Mutations of an antibody Fv designed against a CRM domain-containing protein

The target was a CRM domain-containing protein from Betaproteobacteria.

Target sequence: MTRVLSPALRRDLKARAHGLEPVAWIGDSGLSDALIAEVERALAAHELIKVRAASLGREARETAMAEICERCAAQPVQRIGKVLVIYRKKPEPKKAGPR

Starting Fv, with heavy (HC) and light (LC) chains each numbered sequentially: VH: DVQLQESGPSLVKPSQTLSLTCSVTGDSITSSARSWIRKFPGNRLEYMGYVRASGNIYYNPSLKSRISITRDTSKNQYYLDLNSVTTEDTATYYCANNSYGYWGQGTLVTVSA VL: DIVLTQSPATLSVTPGNSVSLSCRASQSVKDRLHWYQQKSHESPRLLIKFADELQSGIPSRFSGSGSGTDFTLSINSVETEDFGMYFCQQSFSSPYTFGGGTKLEIK

Backbone model:
Amino acid sequence: MTRVLSPALRRDLKARAHGLEPVAWIGDSGLSDALIAEVERALAAHELIKVRAASLGREARETAMAEICERCAAQPVQRIGKVLVIYRKKPEPKKAGPR
Amino acid sequence: DVQLQESGPSLVKPSQTLSLTCSVTGDSITSSARSWIRKFPGNRLEYMGYVRASGNIYYNPSLKSRISITRDTSKNQYYLDLNSVTTEDTATYYCANNSYGYWGQGTLVTVSA
Amino acid sequence: DIVLTQSPATLSVTPGNSVSLSCRASQSVKDRLHWYQQKSHESPRLLIKFADELQSGIPSRFSGSGSGTDFTLSINSVETEDFGMYFCQQSFSSPYTFGGGTKLEIK
Repeated sequence: MTRVLSPALRRDLKARAHGLEPVAWIGDSGLSDALIAEVERALAAHELIKVRAASLGREARETAMAEICERCAAQPVQRIGKVLVIYRKKPEPKKAGPR
Repeated sequence: DVQLQESGPSLVKPSQTLSLTCSVTGDSITSSARSWIRKFPGNRLEYMGYVRASGNIYYNPSLKSRISITRDTSKNQYYLDLNSVTTEDTATYYCANNSYGYWGQGTLVTVSA
Repeated sequence: DIVLTQSPATLSVTPGNSVSLSCRASQSVKDRLHWYQQKSHESPRLLIKFADELQSGIPSRFSGSGSGTDFTLSINSVETEDFGMYFCQQSFSSPYTFGGGTKLEIK
């Protein structure tokens, strides 16, 4: 299940991503569970992240973007060469129950 | 614009293999995970498995010894094989794009001697 | 496997009234809980994704809420086309699972 980015939000996210450094790297073994867990932690901490996919060819980078976003419930923002830019808004704090 | 269509036999005998095809138009099957889901009589839904964009496959453990999901990206199709069926496999079978919540129309498969 | 328990099994309502349908998970699914409608002889239709996000093309009288283990689908001012089956589905942990469904019927 994926979330949809509005064009306005996507433009804003592209601008915000400009100065970010990659926080995760796709190795030759591709989209391992360990990598997905690392991406999950980075999205929870930062919302907007870069993932470096230098080990993958062009078609494989497109596929990796789709799979990462699906597995992490994240939204694709942009592909810049061998870098994947993805976003997941942090959940809003849930309303506290009566106590 | 996006359509998923199941095809295959509507009647299968016990112990045989149930084989279904999902034909997809308007979208590439490598753009998201592609799934098989079935609905039993009595409205119980079961997620059977899926093939991810990368080609990696997940099978529901309840079916792991009997299920095979494959795809042909050149035909934009993916497939379900369920071996050694029994009457308990009688269900409506759906192919689905779970990333966007799109389902095919479903095909009823009856397993009967 | 994560068990989703929907209640009530059947809900009778007069058109124009509002209803709420419950889905309870056996363990936290965070916000990865989705709602589907299935009318007779139709495929399931996605209504709500990620607990509270209305799917494109779905009327605003549908809304969702909850997180963790307790989720609610609300329909304000039920219309005659809303009668049918409603299922919740979790995508937090494989295997993904469905609830047993709630039948919404005319009172």

All structures and binding outcomes described here were predicted by computation, and none came from an assay.

With LC p.Lys49Trp, predicted binding fell sharply. The framework lysine had rested against target Met1 and hydrogen bonded to the backbone of target Thr2. The mutant could not be placed reliably on the target, perhaps because a rigid indole was too bulky for this space. The starting design remained the parent sequence.

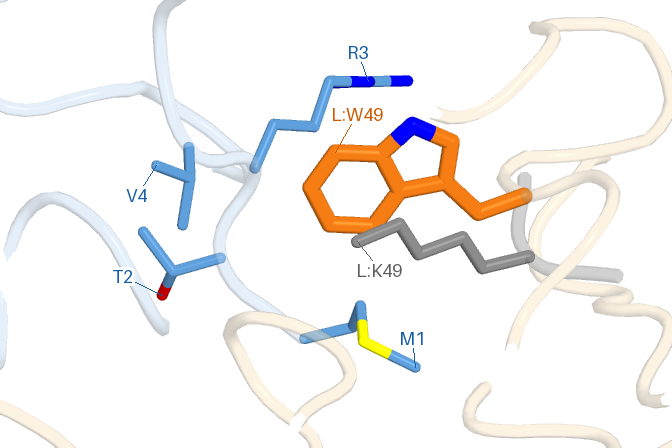
LC p.Lys49Trp near target Met1, Thr2, Arg3 and Val4, with the old side chain in gray, the new one in orange and target residues in blue. Only one of the repeated predictions is pictured each time, with dashes for its possible hydrogen bonds; a bond that most other predictions lack is treated as absent in the text.

Against the parent sequence, HC p.Ser32Gly with HC p.Arg52Tyr won on predicted binding. HC position 32, in CDR-H1, only grazed target Glu70 before and after. In CDR-H2, tyrosine kept the arginine's contacts with the helical target residues Glu67 and Arg71 while removing a positive charge close to Arg71. HC Ala53 gained contact with target Thr63, and HC Asn56 a hydrogen bond to Glu67, although HC Ser54 lost its backbone bond to Glu67. Relief of charge repulsion was a plausible explanation, but neither mutation was tested alone. Both were carried forward.

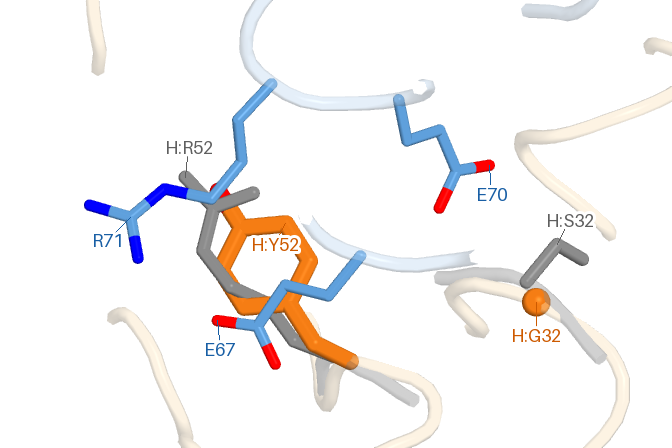
HC p.Ser32Gly and HC p.Arg52Tyr with target Glu67, Glu70 and Arg71.

Once HC p.Ser54Glu and HC p.Asn56Ser were made, the predicted interaction was severely undermined, and no dependable complex emerged. Both original CDR-H2 residues had hydrogen bonded to target Glu67. Glutamate may have repelled that carboxylate, and the shorter serine may have failed to reach it, but the effects could not be separated. Neither mutation was kept.

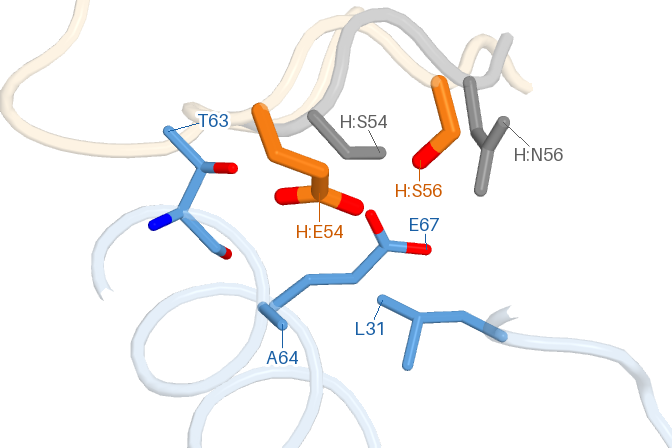
HC p.Ser54Glu and HC p.Asn56Ser, overlaid on the parent's pose, near target Leu31, Thr63, Ala64 and Glu67.

HC p.Ser99Arg was likely a wash for predicted binding. This CDR-H3 residue kept its backbone-to-backbone hydrogen bond with target Thr2, while a further backbone bond to Thr2 gave way to packing. A main-chain pairing can survive a change of side chain, which may explain the tolerance. Serine was retained.

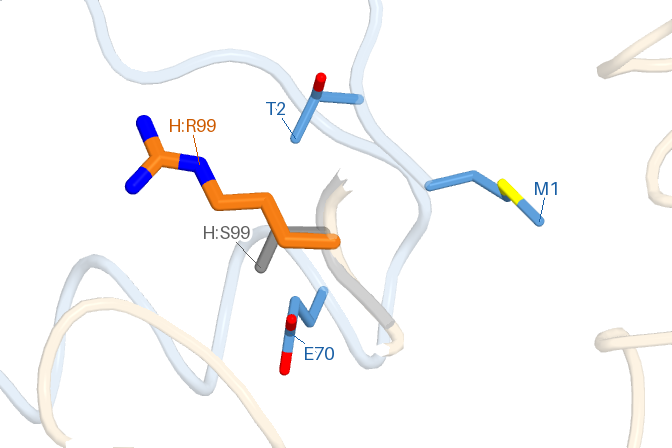
HC p.Ser99Arg with target Met1, Thr2 and Glu70.

Carrying HC p.Ser99Ala and LC p.Phe50Tyr, the binder was predicted to interact far more weakly than the parent sequence, and its placement became uncertain. HC Ser99 had bonded to target Thr2 through its backbone, while LC Phe50, in CDR-L2, had lain against target Met1, Thr2, Arg3 and Ala73. An added hydroxyl may have been hard to accommodate around that ring, although the alanine could also have contributed. The pair was discarded.

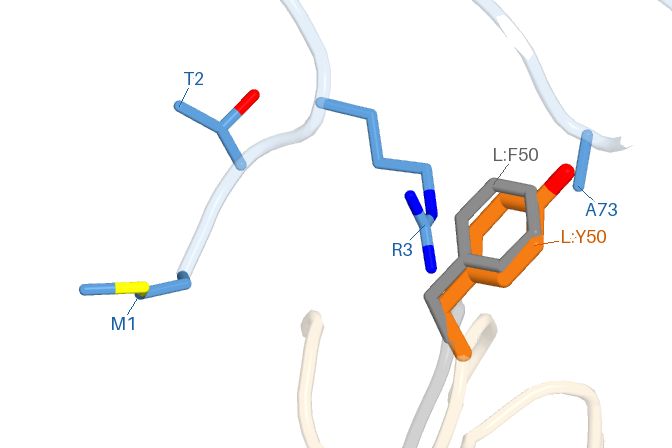
LC p.Phe50Tyr with target Met1, Thr2, Arg3 and Ala73.

With LC p.Lys49Ile, predicted binding went up. Isoleucine kept the contact with target Met1 but gave up the lysine's hydrogen bond to the Thr2 backbone. Elsewhere, HC Ala33 and Tyr52 settled against target Glu70 and HC Asn56 against Glu67, while backbone bonds from HC Ala33 to Glu70 and HC Ser99 to Thr2 were lost. A compact hydrocarbon side chain presumably suited the nonpolar methionine better than charged lysine or bulky tryptophan. This mutant became the parent sequence.

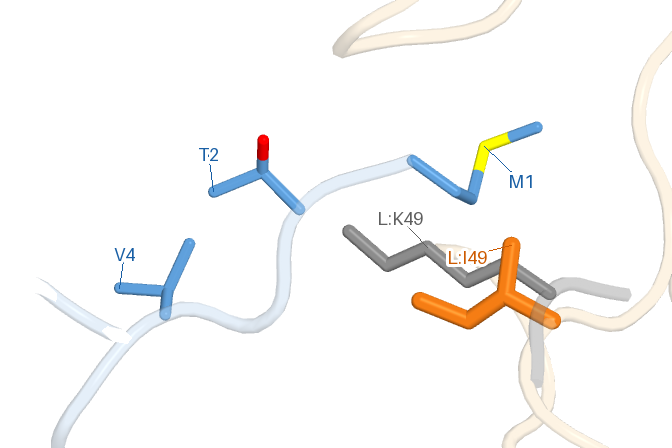
LC p.Lys49Ile with target Met1, Thr2 and Val4.

Against the parent sequence, HC p.Asn98Tyr lost on computed binding. The CDR-H3 asparagine had formed a main-chain hydrogen bond with target Met1, whereas tyrosine leaned against Met1 and Glu70 without it. Fitting the ring may have displaced the backbone, at a cost the new packing did not repay. Asparagine was kept.

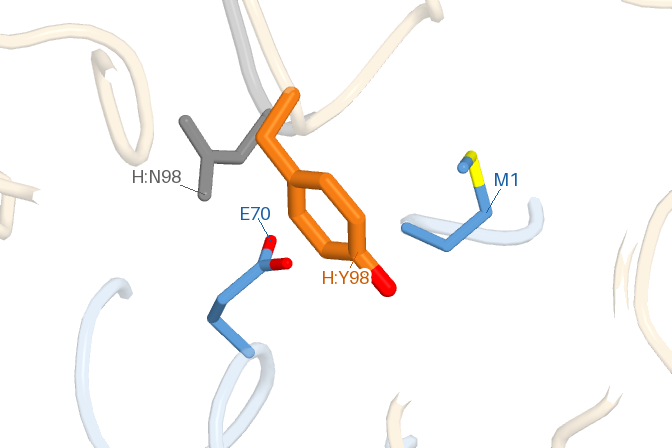
HC p.Asn98Tyr with target Met1 and Glu70.

Once LC p.Glu53Trp was made, the modelled interaction was weakened. The CDR-L2 glutamate had both lain along target Arg3 and formed a salt bridge with it, and tryptophan preserved only the packing. LC Tyr36 gained contact with target Met1, while HC Asn56 lost its packing against Glu67. Arg3 appeared to prefer an opposite charge to an aromatic surface, and glutamate stayed.

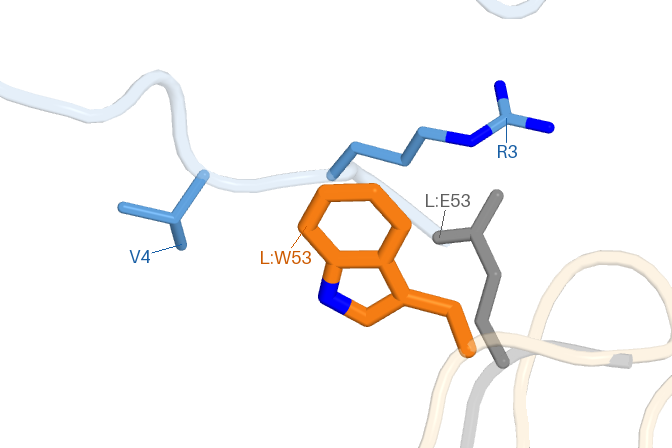
LC p.Glu53Trp with target Arg3 and Val4.

LC p.Ile49Thr was predicted to be a setback for binding. Threonine still touched target Met1, which LC Tyr36 now also reached. HC Ala33 regained its backbone bond to target Glu70, but HC Tyr52 lost contact with that residue. Although branched like isoleucine, threonine is smaller and polar, and probably made a poorer partner for methionine. The mutation was dropped.

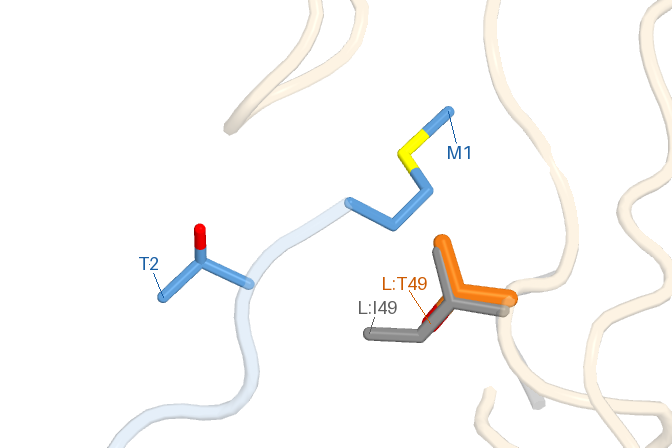
LC p.Ile49Thr with target Met1 and Thr2.

Carrying LC p.Ile49His, the binder was expected to interact more weakly than the parent sequence. Histidine also met target Met1, so the contacts alone did not explain the decline. Taken together, the variants at this position suggested a preference for a medium-sized aliphatic side chain. Isoleucine remained.

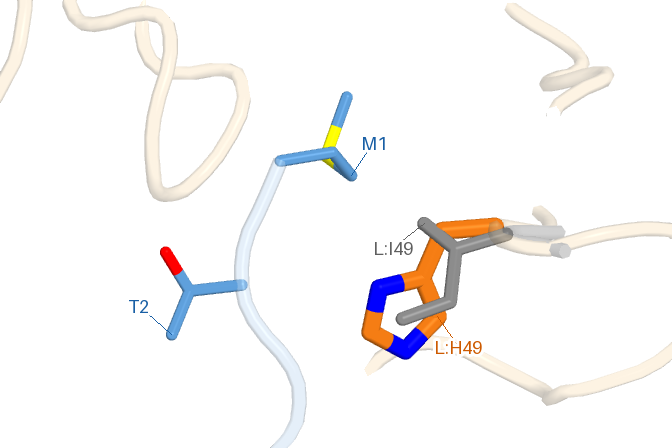
LC p.Ile49His with target Met1 and Thr2.

With HC p.Ser54Asn, predicted binding dropped steeply, and no reliable binding mode was found. Serine had hydrogen bonded to target Glu67. Asparagine can also donate such a bond, so the reason was unclear, though its amide may have had the wrong geometry. The parent sequence was unchanged.

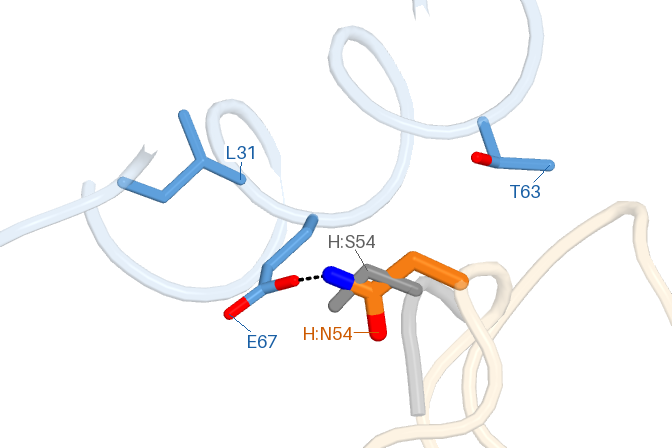
HC p.Ser54Asn with target Leu31, Thr63 and Glu67.

Against the parent sequence, LC p.Phe50Gln with LC p.Gln89Met was predicted to bind less well. Glutamine stayed against target Arg3 and formed hydrogen bonds with it, but lacked the phenylalanine's contacts with Met1 and Ala73. LC position 89, in CDR-L3, merely brushed Met1 in either form. HC Asn98 lost its main-chain bond to Met1, and HC Ala33 and Tyr52 their packing against target Glu70. In exchange, HC Ala33 bonded to Glu70 through its backbone, LC Tyr36 reached Met1 and LC Ile49 reached target Thr2. The missing ring was a plausible cause, though it was not isolated, and neither mutation was adopted.

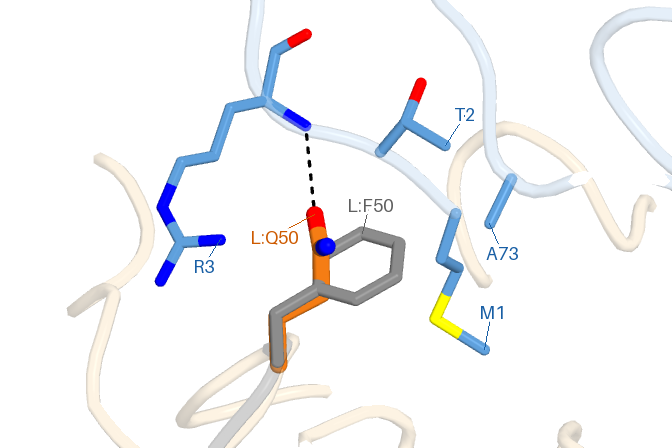
LC p.Phe50Gln with target Met1, Thr2, Arg3 and Ala73.

Once HC p.Ser54Tyr was made, the predicted interaction was strengthened. Where serine had only hydrogen bonded to target Glu67, tyrosine lay against the target's loop residues Gly30, Leu31 and Leu56 and its helical residues Ala60, Thr63, Ala64 and Glu67, and bonded to Glu67 through its backbone. HC Ala53 also gained contact with target Ala66, and HC Asn56 a hydrogen bond to the Leu31 backbone. The ring apparently covered a largely nonpolar patch that serine left unused and that asparagine or glutamate would suit poorly. This mutant became the parent sequence.

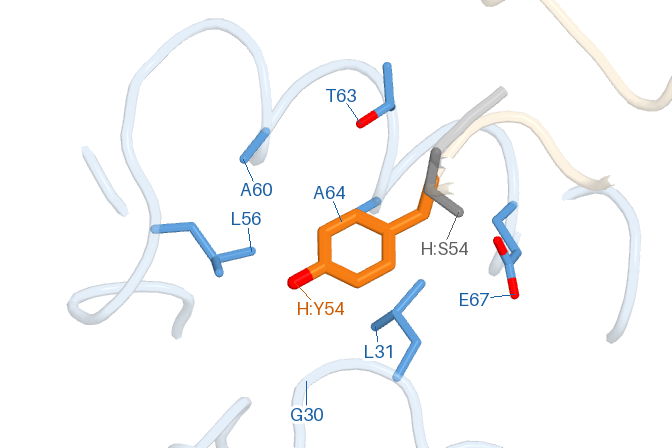
HC p.Ser54Tyr with target Gly30, Leu31, Leu56, Ala60, Thr63, Ala64 and Glu67.

LC p.Phe50Pro was predicted to be a major setback for binding, and the mutant had no well-defined position on the target. Proline removed the ring that had spanned target Met1, Arg3 and Ala73, and its constrained backbone may also have distorted CDR-L2. Phenylalanine was retained.

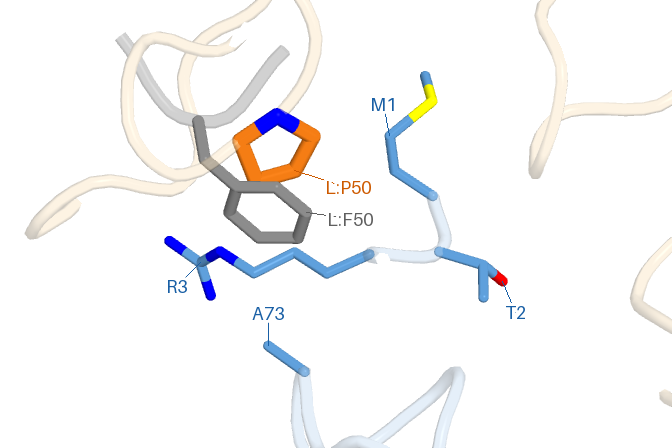
LC p.Phe50Pro, overlaid on the parent's pose, with target Met1, Thr2, Arg3 and Ala73.

Carrying HC p.Tyr52His, the binder was predicted to interact far more weakly than the parent sequence, and the complex could not be modelled with confidence. Tyrosine had stretched across target Glu67, Glu70 and Arg71. The smaller imidazole may have lacked the reach that both tyrosine and arginine offered along this helix. The mutation was not kept.

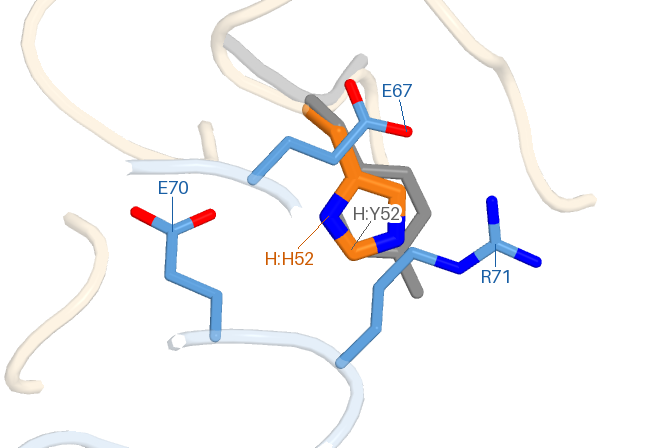
HC p.Tyr52His with target Glu67, Glu70 and Arg71.

The best design overall combined HC p.Ser32Gly, p.Arg52Tyr and p.Ser54Tyr with LC p.Lys49Ile. It had a confidently modelled interface and was predicted to bind far better than the starting Fv.

Final sequence: VH: DVQLQESGPSLVKPSQTLSLTCSVTGDSITSGARSWIRKFPGNRLEYMGYVYAYGNIYYNPSLKSRISITRDTSKNQYYLDLNSVTTEDTATYYCANNSYGYWGQGTLVTVSA VL: DIVLTQSPATLSVTPGNSVSLSCRASQSVKDRLHWYQQKSHESPRLLIIFADELQSGIPSRFSGSGSGTDFTLSINSVETEDFGMYFCQQSFSSPYTFGGGTKLEIK

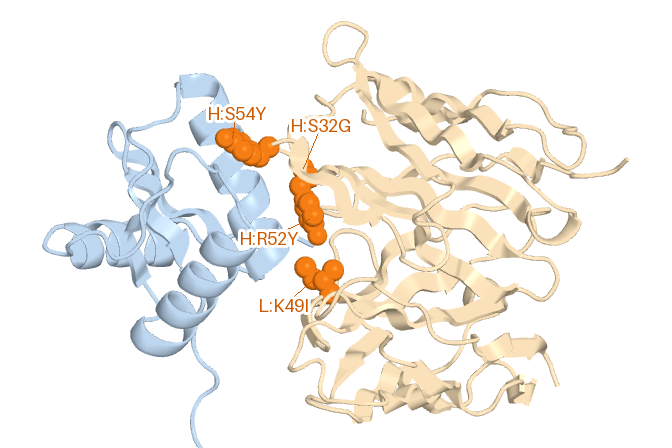
The final complex, with the target in pale blue, the binder in pale orange and side chains that differ from the start as orange spheres.

The predictions favored a binder that held both the target's N-terminal residues and the helix carrying Glu67. At the N-terminus, they favored aliphatic LC Ile49 against target Met1, alongside LC His34 and Leu46, and the nonpolar ring of LC Phe50 across Met1, Arg3 and Ala73. HC Asn98 and Ser99 supplied main-chain bonds to Met1 and Thr2. Target Arg3 was paired with acidic LC Asp31 and Glu53, and target Glu40 with basic LC Arg32, although LC positions 31 and 32 were never varied. Along the helix, the predictions favored a long, uncharged aromatic residue at HC position 52 and tyrosine at HC position 54 over the patch around target Leu31 and Leu56, with HC Asn56 bonding to Glu67.

The predictions disfavored charged, polar or very bulky residues at LC position 49, proline at LC position 50, loss of the salt bridge at LC position 53, histidine at HC position 52, asparagine at HC position 54 and tyrosine at HC position 98. Glutamate at HC position 54 and tyrosine or glutamine at LC position 50 were also suspect, but were tested only alongside other mutations.